The target is an Smr domain-containing protein from unclassified Gammaproteobacteria.

Target sequence: MTNLKLDLHGFRHHEVPLKVENFLYLNQENMPILIICGNSQKMINIVKDVLEGIDCTFEIGSGINYGCIIVRKI

Starting nanobody, numbered sequentially along the chain: EVQLVESGGGLVQPGRSLTLSCAASGFTIGIYRMGWYRQAPGKQRELVAAIKLDEIDYADSVKGRFTISRDNAKNSIYLQMNSLRPEDTALYYCARRDRGYSRGDIYVWGQGTQVTVSS

Predicted complex (target, then binder):
Amino acid sequence: MTNLKLDLHGFRHHEVPLKVENFLYLNQENMPILIICGNSQKMINIVKDVLEGIDCTFEIGSGINYGCIIVRKI
Amino acid sequence: EVQLVESGGGLVQPGRSLTLSCAASGFTIGIYRMGWYRQAPGKQRELVAAIKLDEIDYADSVKGRFTISRDNAKNSIYLQMNSLRPEDTALYYCARRDRGYSRGDIYVWGQGTQVTVSS
């Protein structure tokens, strides 16, 4: 089974909220979804803020999983 | 930039119908909690109807008369108001409600559209 991923490398920070929103909307039946933010705490915070506002269930990666966020349920 | 623009308000007689529209820009409405709120003179703003994904909620005073709907292709929500009564007279607002948890909820408001129900 292919894991469903949104890779945010190469997107500018102001583009990211809409990208995340659209991806989650279109794939809400295919949870969990992995969001790859890269080595940017700023990108992680942007994504975290979007996910909190939607009130979805998610986990922020740490350690070897730094830069990844798993969205479990909207 | 996030914006909400309401339209469709007006003066109508009791028992008649009216449809409100809210066009959203700068975000994807389909995954947020979107709602209609109203504020009559001298009263607190109150929820009328809300929609998130497949879940819909109505205030008791409008159940059976009002219907909220969403058109994701147009990034819009609507409020169909049937069997209007004078007590439905209010300024109607479209809003996106973001959870703020311990800080309280955060709202993005439109400017409102007036509905007046009078003989």

All structures, and all verdicts on whether a substitution strengthens, weakens or maintains binding, are computed rather than measured.

Gly30Arg/Tyr32Arg, in CDR1, is expected to make little difference, so the starting design remains the current lead. Arg30 hydrogen-bonds to target Asn22 and rests against Tyr25, while Arg32 replaces the tyrosine's hydrogen bond to target Glu21 with a salt bridge. Binder Thr28 loses its hold on that same glutamate, which may cancel the gains.

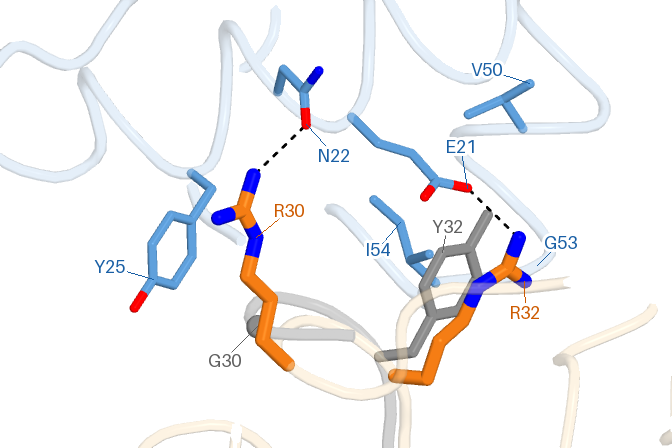
Gly30Arg/Tyr32Arg, with old side chains in gray, new ones in orange, and target residues including Glu21, Asn22 and Tyr25 in blue. Here and below, any dashes link polar atoms that lie close in one sampled model; the text follows the consensus of the predictions, so the two can differ.

Tyr32Thr/Arg99Lys is expected to hurt. Threonine loses the ring's contacts with target Glu21, Gly53 and Ile54. In CDR3, Lys99 gains a backbone hydrogen bond to target Gly53 but lacks arginine's salt bridge to Asp55. These losses apparently outweigh a new salt bridge from binder Arg96 to target Glu21.

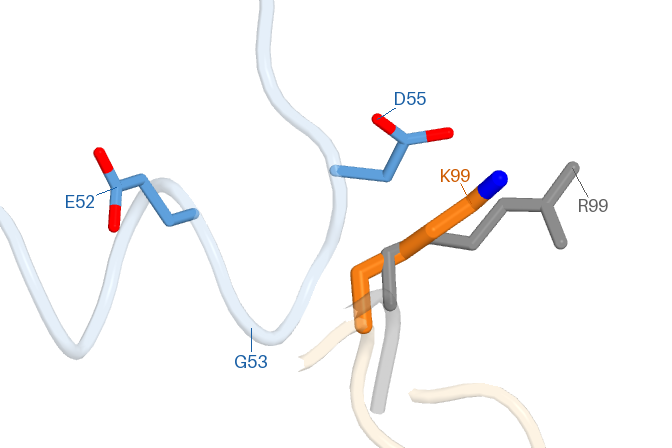
Arg99Lys beside target Glu52, Gly53 and Asp55.

Gly30Ala leaves predicted binding about the same. The added methyl meets target Tyr25, which glycine only grazes, but binder Thr28 and Asn72 stop packing against that ring and binder Leu53 leaves target Ile74.

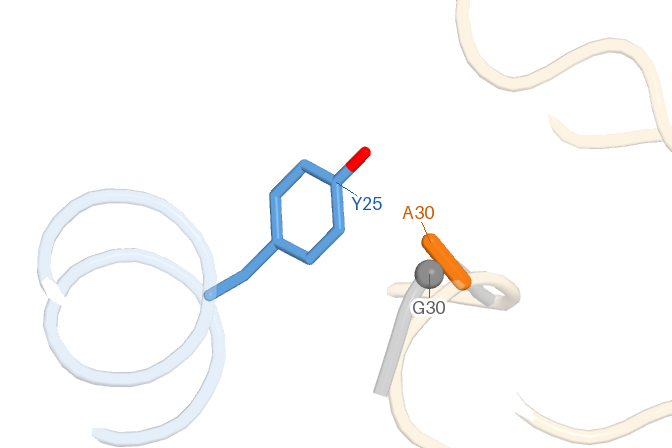
Gly30Ala beside target Tyr25.

Tyr32Trp/Arg97Glu is expected to help and becomes the current lead. Tryptophan keeps tyrosine's hydrogen bond to target Glu21 and its packing against Glu21, Gly53 and Ile54, and the larger ring may cover this helical surface better. CDR3 position 97 only brushes target Gly53 before and after. The contacts point toward Trp32, although this mutant cannot separate the two substitutions.

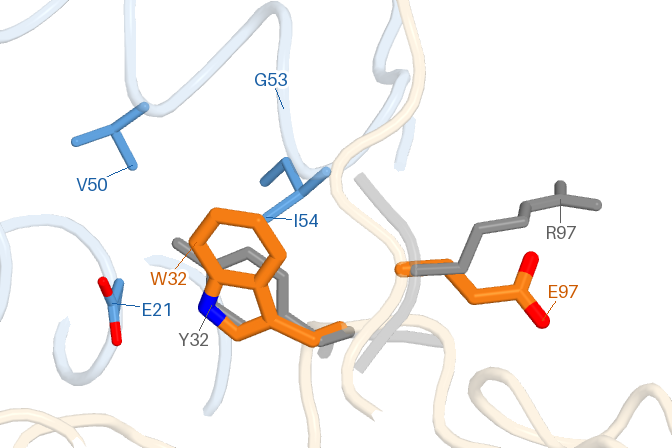
Tyr32Trp/Arg97Glu with target Glu21, Val50, Gly53 and Ile54.

Thr28Arg/Trp32Ile/Lys52Asn is expected to hurt badly, and yields no reliable model of the complex. It alters three hydrogen-bonding residues at once: Thr28 bonds to target Glu21 and Asn22, Trp32 to target Glu21, and CDR2's Lys52 to the target backbone at Ile54 and Asp55. Any of them could account for the loss.

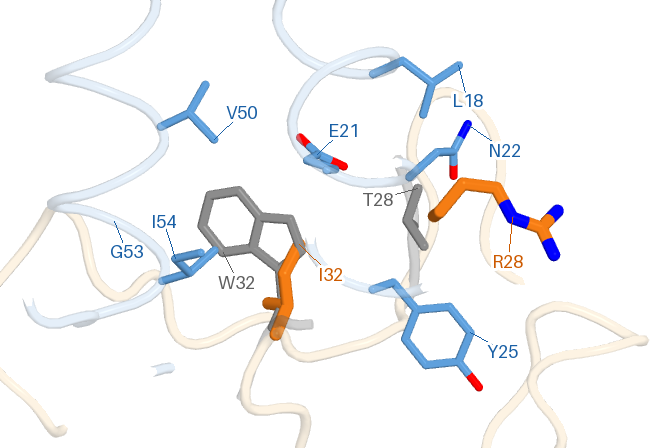
Thr28Arg and Trp32Ile laid onto the current lead's pose, near target Glu21, Asn22, Tyr25 and Ile54.

With Gly30Met, predicted binding falls sharply and the nanobody cannot be placed with confidence. Glycine sits at the edge of target Tyr25, so crowding is conceivable. Yet the long arginine was tolerated here alongside Tyr32Arg, and size alone does not explain the result.

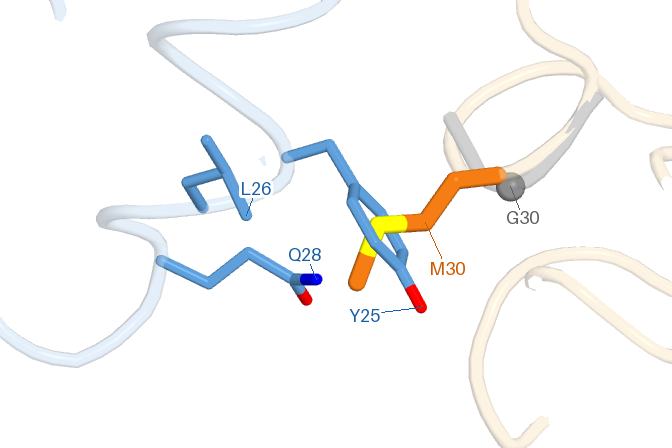
Gly30Met overlaid on the current lead's pose, near target Tyr25, Leu26 and Gln28.

Ile31Lys is expected to hurt severely, leaving no dependable pose. In CDR1, Ile31 nestles among target Glu21, Leu24, Tyr25, Ile54 and Ile74. Burying a charge in this largely hydrophobic pocket is probably costly, even with a glutamate nearby.

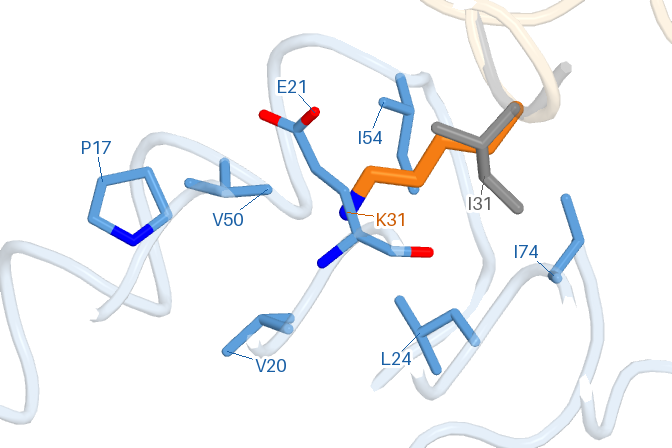
Ile31Lys laid onto the current lead's pose, among target Glu21, Leu24, Ile54 and Ile74.

The Trp32Tyr/Arg103Gly pair is expected to hurt. Tyrosine reaches the same target residues as tryptophan, and CDR3 position 103 makes no lasting contact in either form. This fits a preference for the larger ring, though an indirect effect of Gly103 on the loop is also possible.

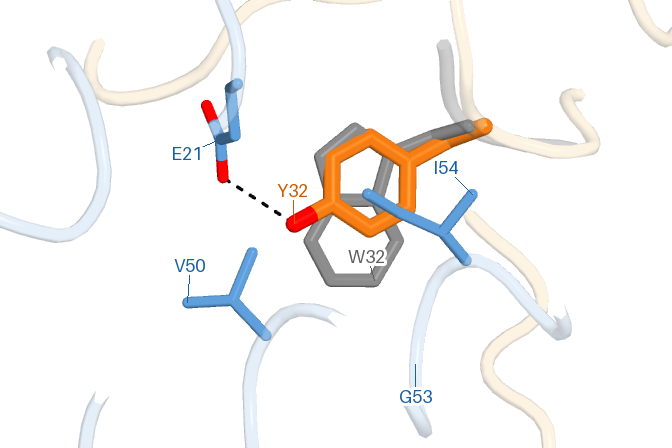
Trp32Tyr against target Glu21, Gly53 and Ile54.

For Gly30Tyr/Arg99Gly, the prediction is a large loss, with no convincing binding mode. The mutant adds a bulky ring near target Tyr25 and removes the side chain lying against target Asp55. Glycine may also loosen the stretch of CDR3 backbone that bonds to target Gly53.

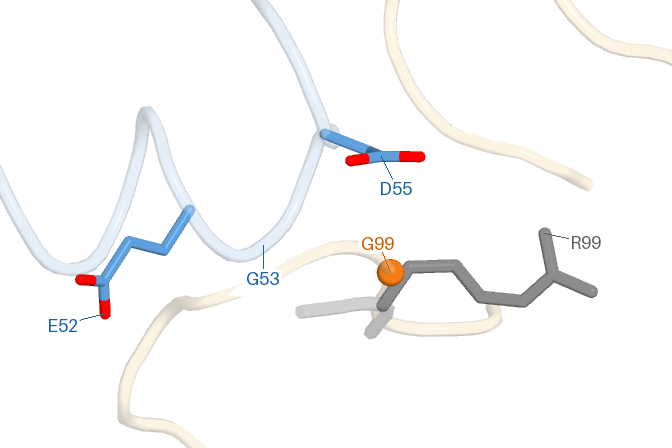
Arg99Gly overlaid on the current lead's pose, beside target Glu52, Gly53 and Asp55.

Thr28Trp/Ile31Trp is expected to hurt greatly, and its placement is uncertain. Both original residues fit against target Glu21 and Tyr25, so there may be too little room for two indole rings.

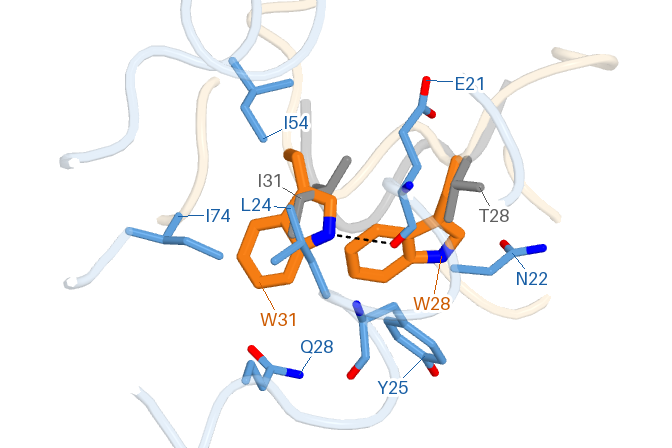
Thr28Trp/Ile31Trp with target Glu21, Leu24, Tyr25 and Ile74.

On its own, Arg99Gln is expected to hurt badly, with no trustworthy complex. Glutamine could in principle keep the backbone hydrogen bond to target Gly53, so the likelier loss is arginine's long, positive side chain against target Asp55.

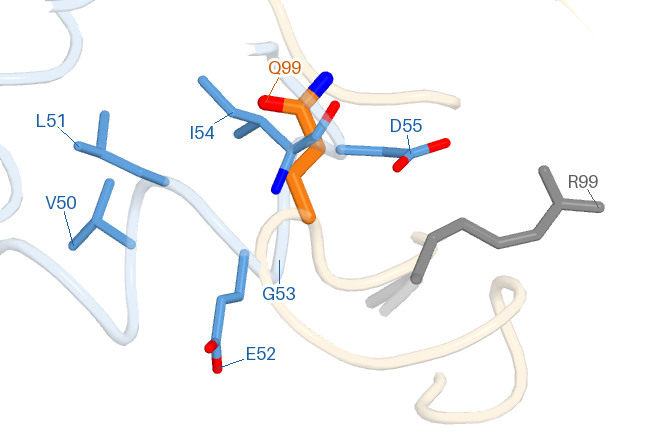
Arg99Gln laid onto the current lead's pose, near target Glu52, Gly53 and Asp55.

Thr28Gln/Ile31Val/Gly100Leu is expected to help greatly and becomes the current lead. Gln28 retains threonine's contacts with target Glu21, Asn22 and Tyr25, and the smaller Val31 touches the same pocket residues as isoleucine. In CDR3, Leu100 lies against target Asp49 and Glu52, where glycine hardly reached, and binder Lys52 adds packing against target Ile54. Both a better CDR1 fit and the added contacts could contribute.

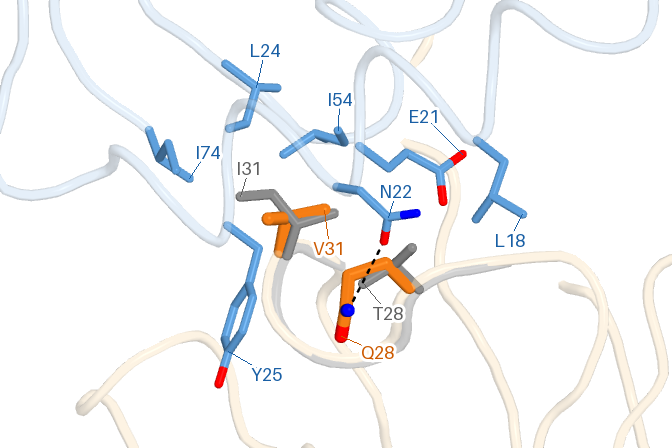
Thr28Gln and Ile31Val with target Glu21, Asn22, Leu24 and Tyr25.

The reversion Gln28Thr is expected to hurt severely, leaving no reliable pose. Gln28 therefore matters in this background, perhaps because its longer side chain reaches target Asn22 more comfortably. Threonine made the same contacts in earlier leads, so the preference seems to depend on Val31, Leu100 or both.

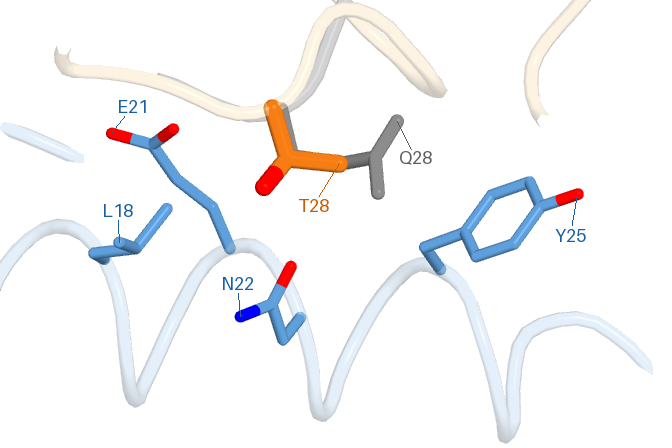
Gln28Thr overlaid on the current lead's pose, near target Glu21, Asn22 and Tyr25.

The reversion Glu97Arg is expected to help, and this mutant becomes the current lead. Glutamate merely skims target Gly53, whereas arginine forms a salt bridge with Asp55, and its charge plausibly suits this acidic patch. Binder Tyr101 now engages target Glu52, while binder Leu100 loses its packing. This suggests that the earlier Tyr32Trp/Arg97Glu gain came despite the glutamate.

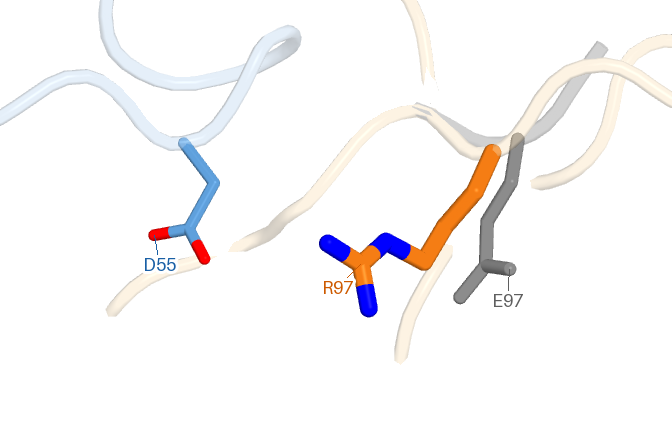
Glu97Arg beside target Asp55.

Lys52Ile/Asp98His is expected to hurt a great deal, and no credible complex emerges. Isoleucine cannot reproduce lysine's side-chain hydrogen bonds to the target backbone at Ile54 and Asp55. That is the likelier cause, since binder Asp98 scarcely meets target Gly53, but the two effects are not separated.

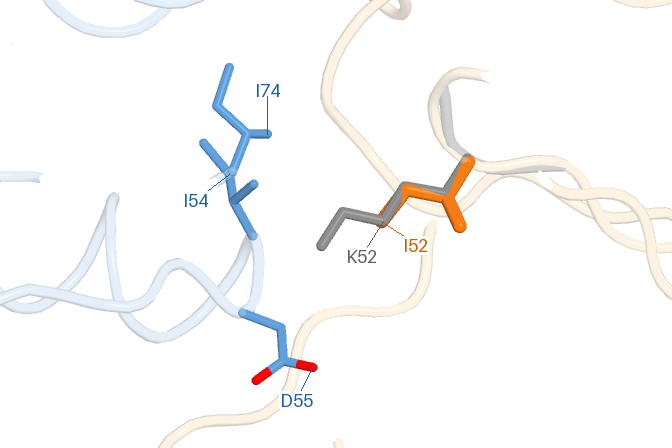
Lys52Ile laid onto the current lead's pose, near target Ile54, Asp55 and Ile74.

With Phe27Asn/Leu53Tyr/Tyr101Lys, expected binding drops steeply. In CDR2, Tyr53 contacts the target's Gln28 instead of its Ile74, which also loses touch with binder Val31 and Lys52. Lys101 gives up tyrosine's contacts with target Glu52. Binder position 27 stays marginal to the interface, though losing its ring might disturb CDR1.

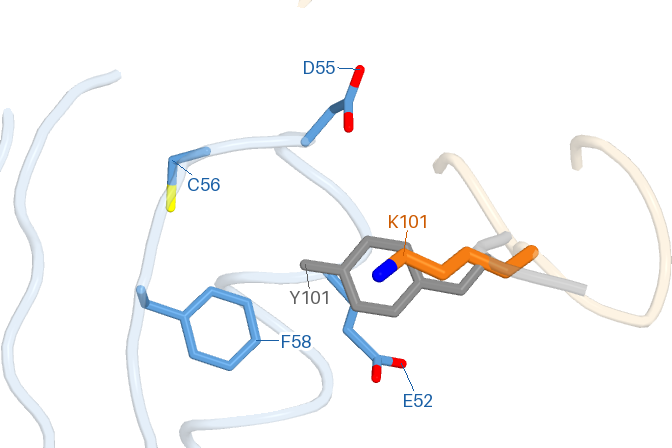
Tyr101Lys with target Glu52, Asp55, Cys56 and Phe58.

Tyr101His is expected to be neutral and is not carried forward. Histidine still lies against target Glu52 but lacks the backbone hydrogen bond, suggesting that this bond is dispensable.

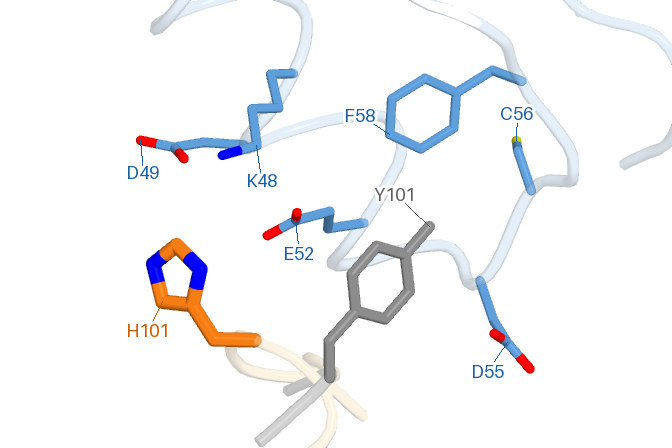
Tyr101His with target Asp49, Glu52 and Asp55.

Asp98Asn is expected neither to help nor to hurt, so the current lead stands. Both residues only graze target Gly53, and the negative charge appears to contribute little.

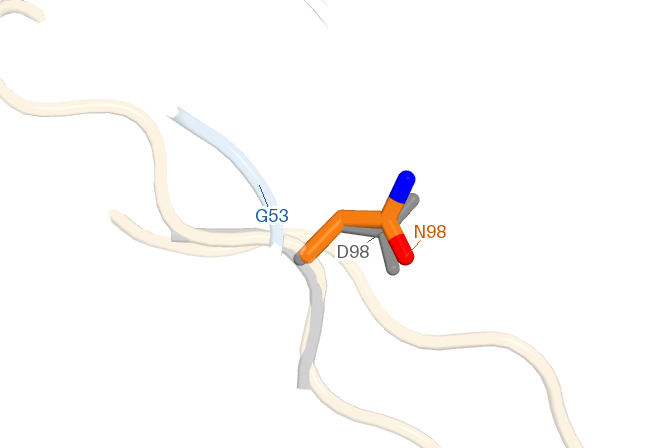
Asp98Asn beside target Gly53.

Leu53Tyr/Arg97Met is expected to hurt badly, with no well-defined pose. Methionine cannot form the salt bridge to target Asp55, and tyrosine replaces a leucine resting on target Ile74. Both mutants containing Leu53Tyr fare poorly, but neither tests it alone.

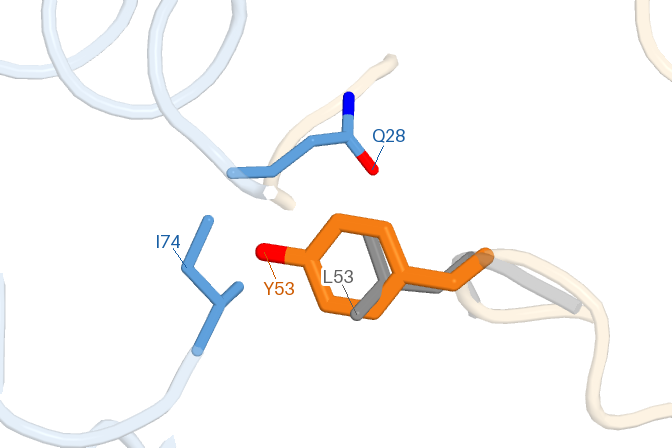
Leu53Tyr overlaid on the current lead's pose, near target Gln28 and Ile74.

The best design overall carries Thr28Gln/Ile31Val/Tyr32Trp/Gly100Leu, with the original Arg97 restored. Its interface is modelled with confidence, and it is predicted to bind far better than the starting nanobody.

Final sequence: EVQLVESGGGLVQPGRSLTLSCAASGFQIGVWRMGWYRQAPGKQRELVAAIKLDEIDYADSVKGRFTISRDNAKNSIYLQMNSLRPEDTALYYCARRDRLYSRGDIYVWGQGTQVTVSS

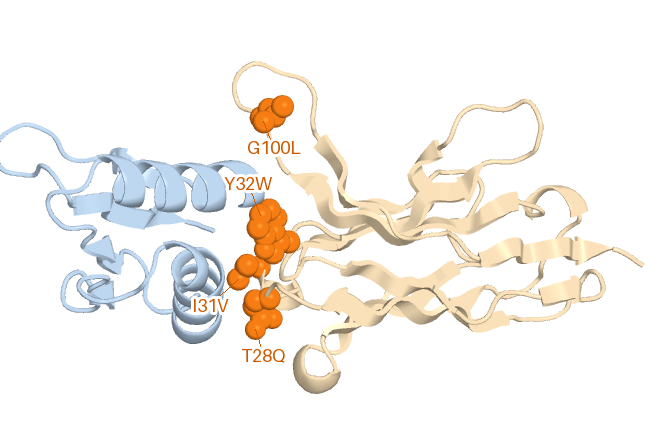
The whole final complex, with the target in pale blue, the binder in pale orange and the side chains that differ from the start as orange spheres.

The predictions favor a binder whose CDR1 fits closely against the target helices around Glu21, Tyr25 and Ile54. On the binder, that means a compact hydrophobic residue at 31, a large aromatic hydrogen-bond donor at 32 and, in the final background, glutamine at 28 to reach target Asn22. Binder Leu53 adds packing against target Ile74, and framework Asn72 hydrogen-bonds to target Tyr25.

Around target Asp55, the predictions favor long, positive binder side chains: Lys52 to bond with the backbone, and Arg97 and Arg99 to pair with the carboxylate. Binder positions 98 and 101 tolerate conservative substitutions, while Leu100 is never tested alone and has no steady contact in the final complex. The clearest things to avoid are lysine at 31, methionine at 30, glutamate at 97, glutamine at 99, and threonine at 28 alongside Val31 and Leu100. Bulky residues at 28 and 31, small ones at 32, tyrosine at 30 or 53 and the loss of Lys52 also look unfavorable, though that evidence comes only from combined substitutions.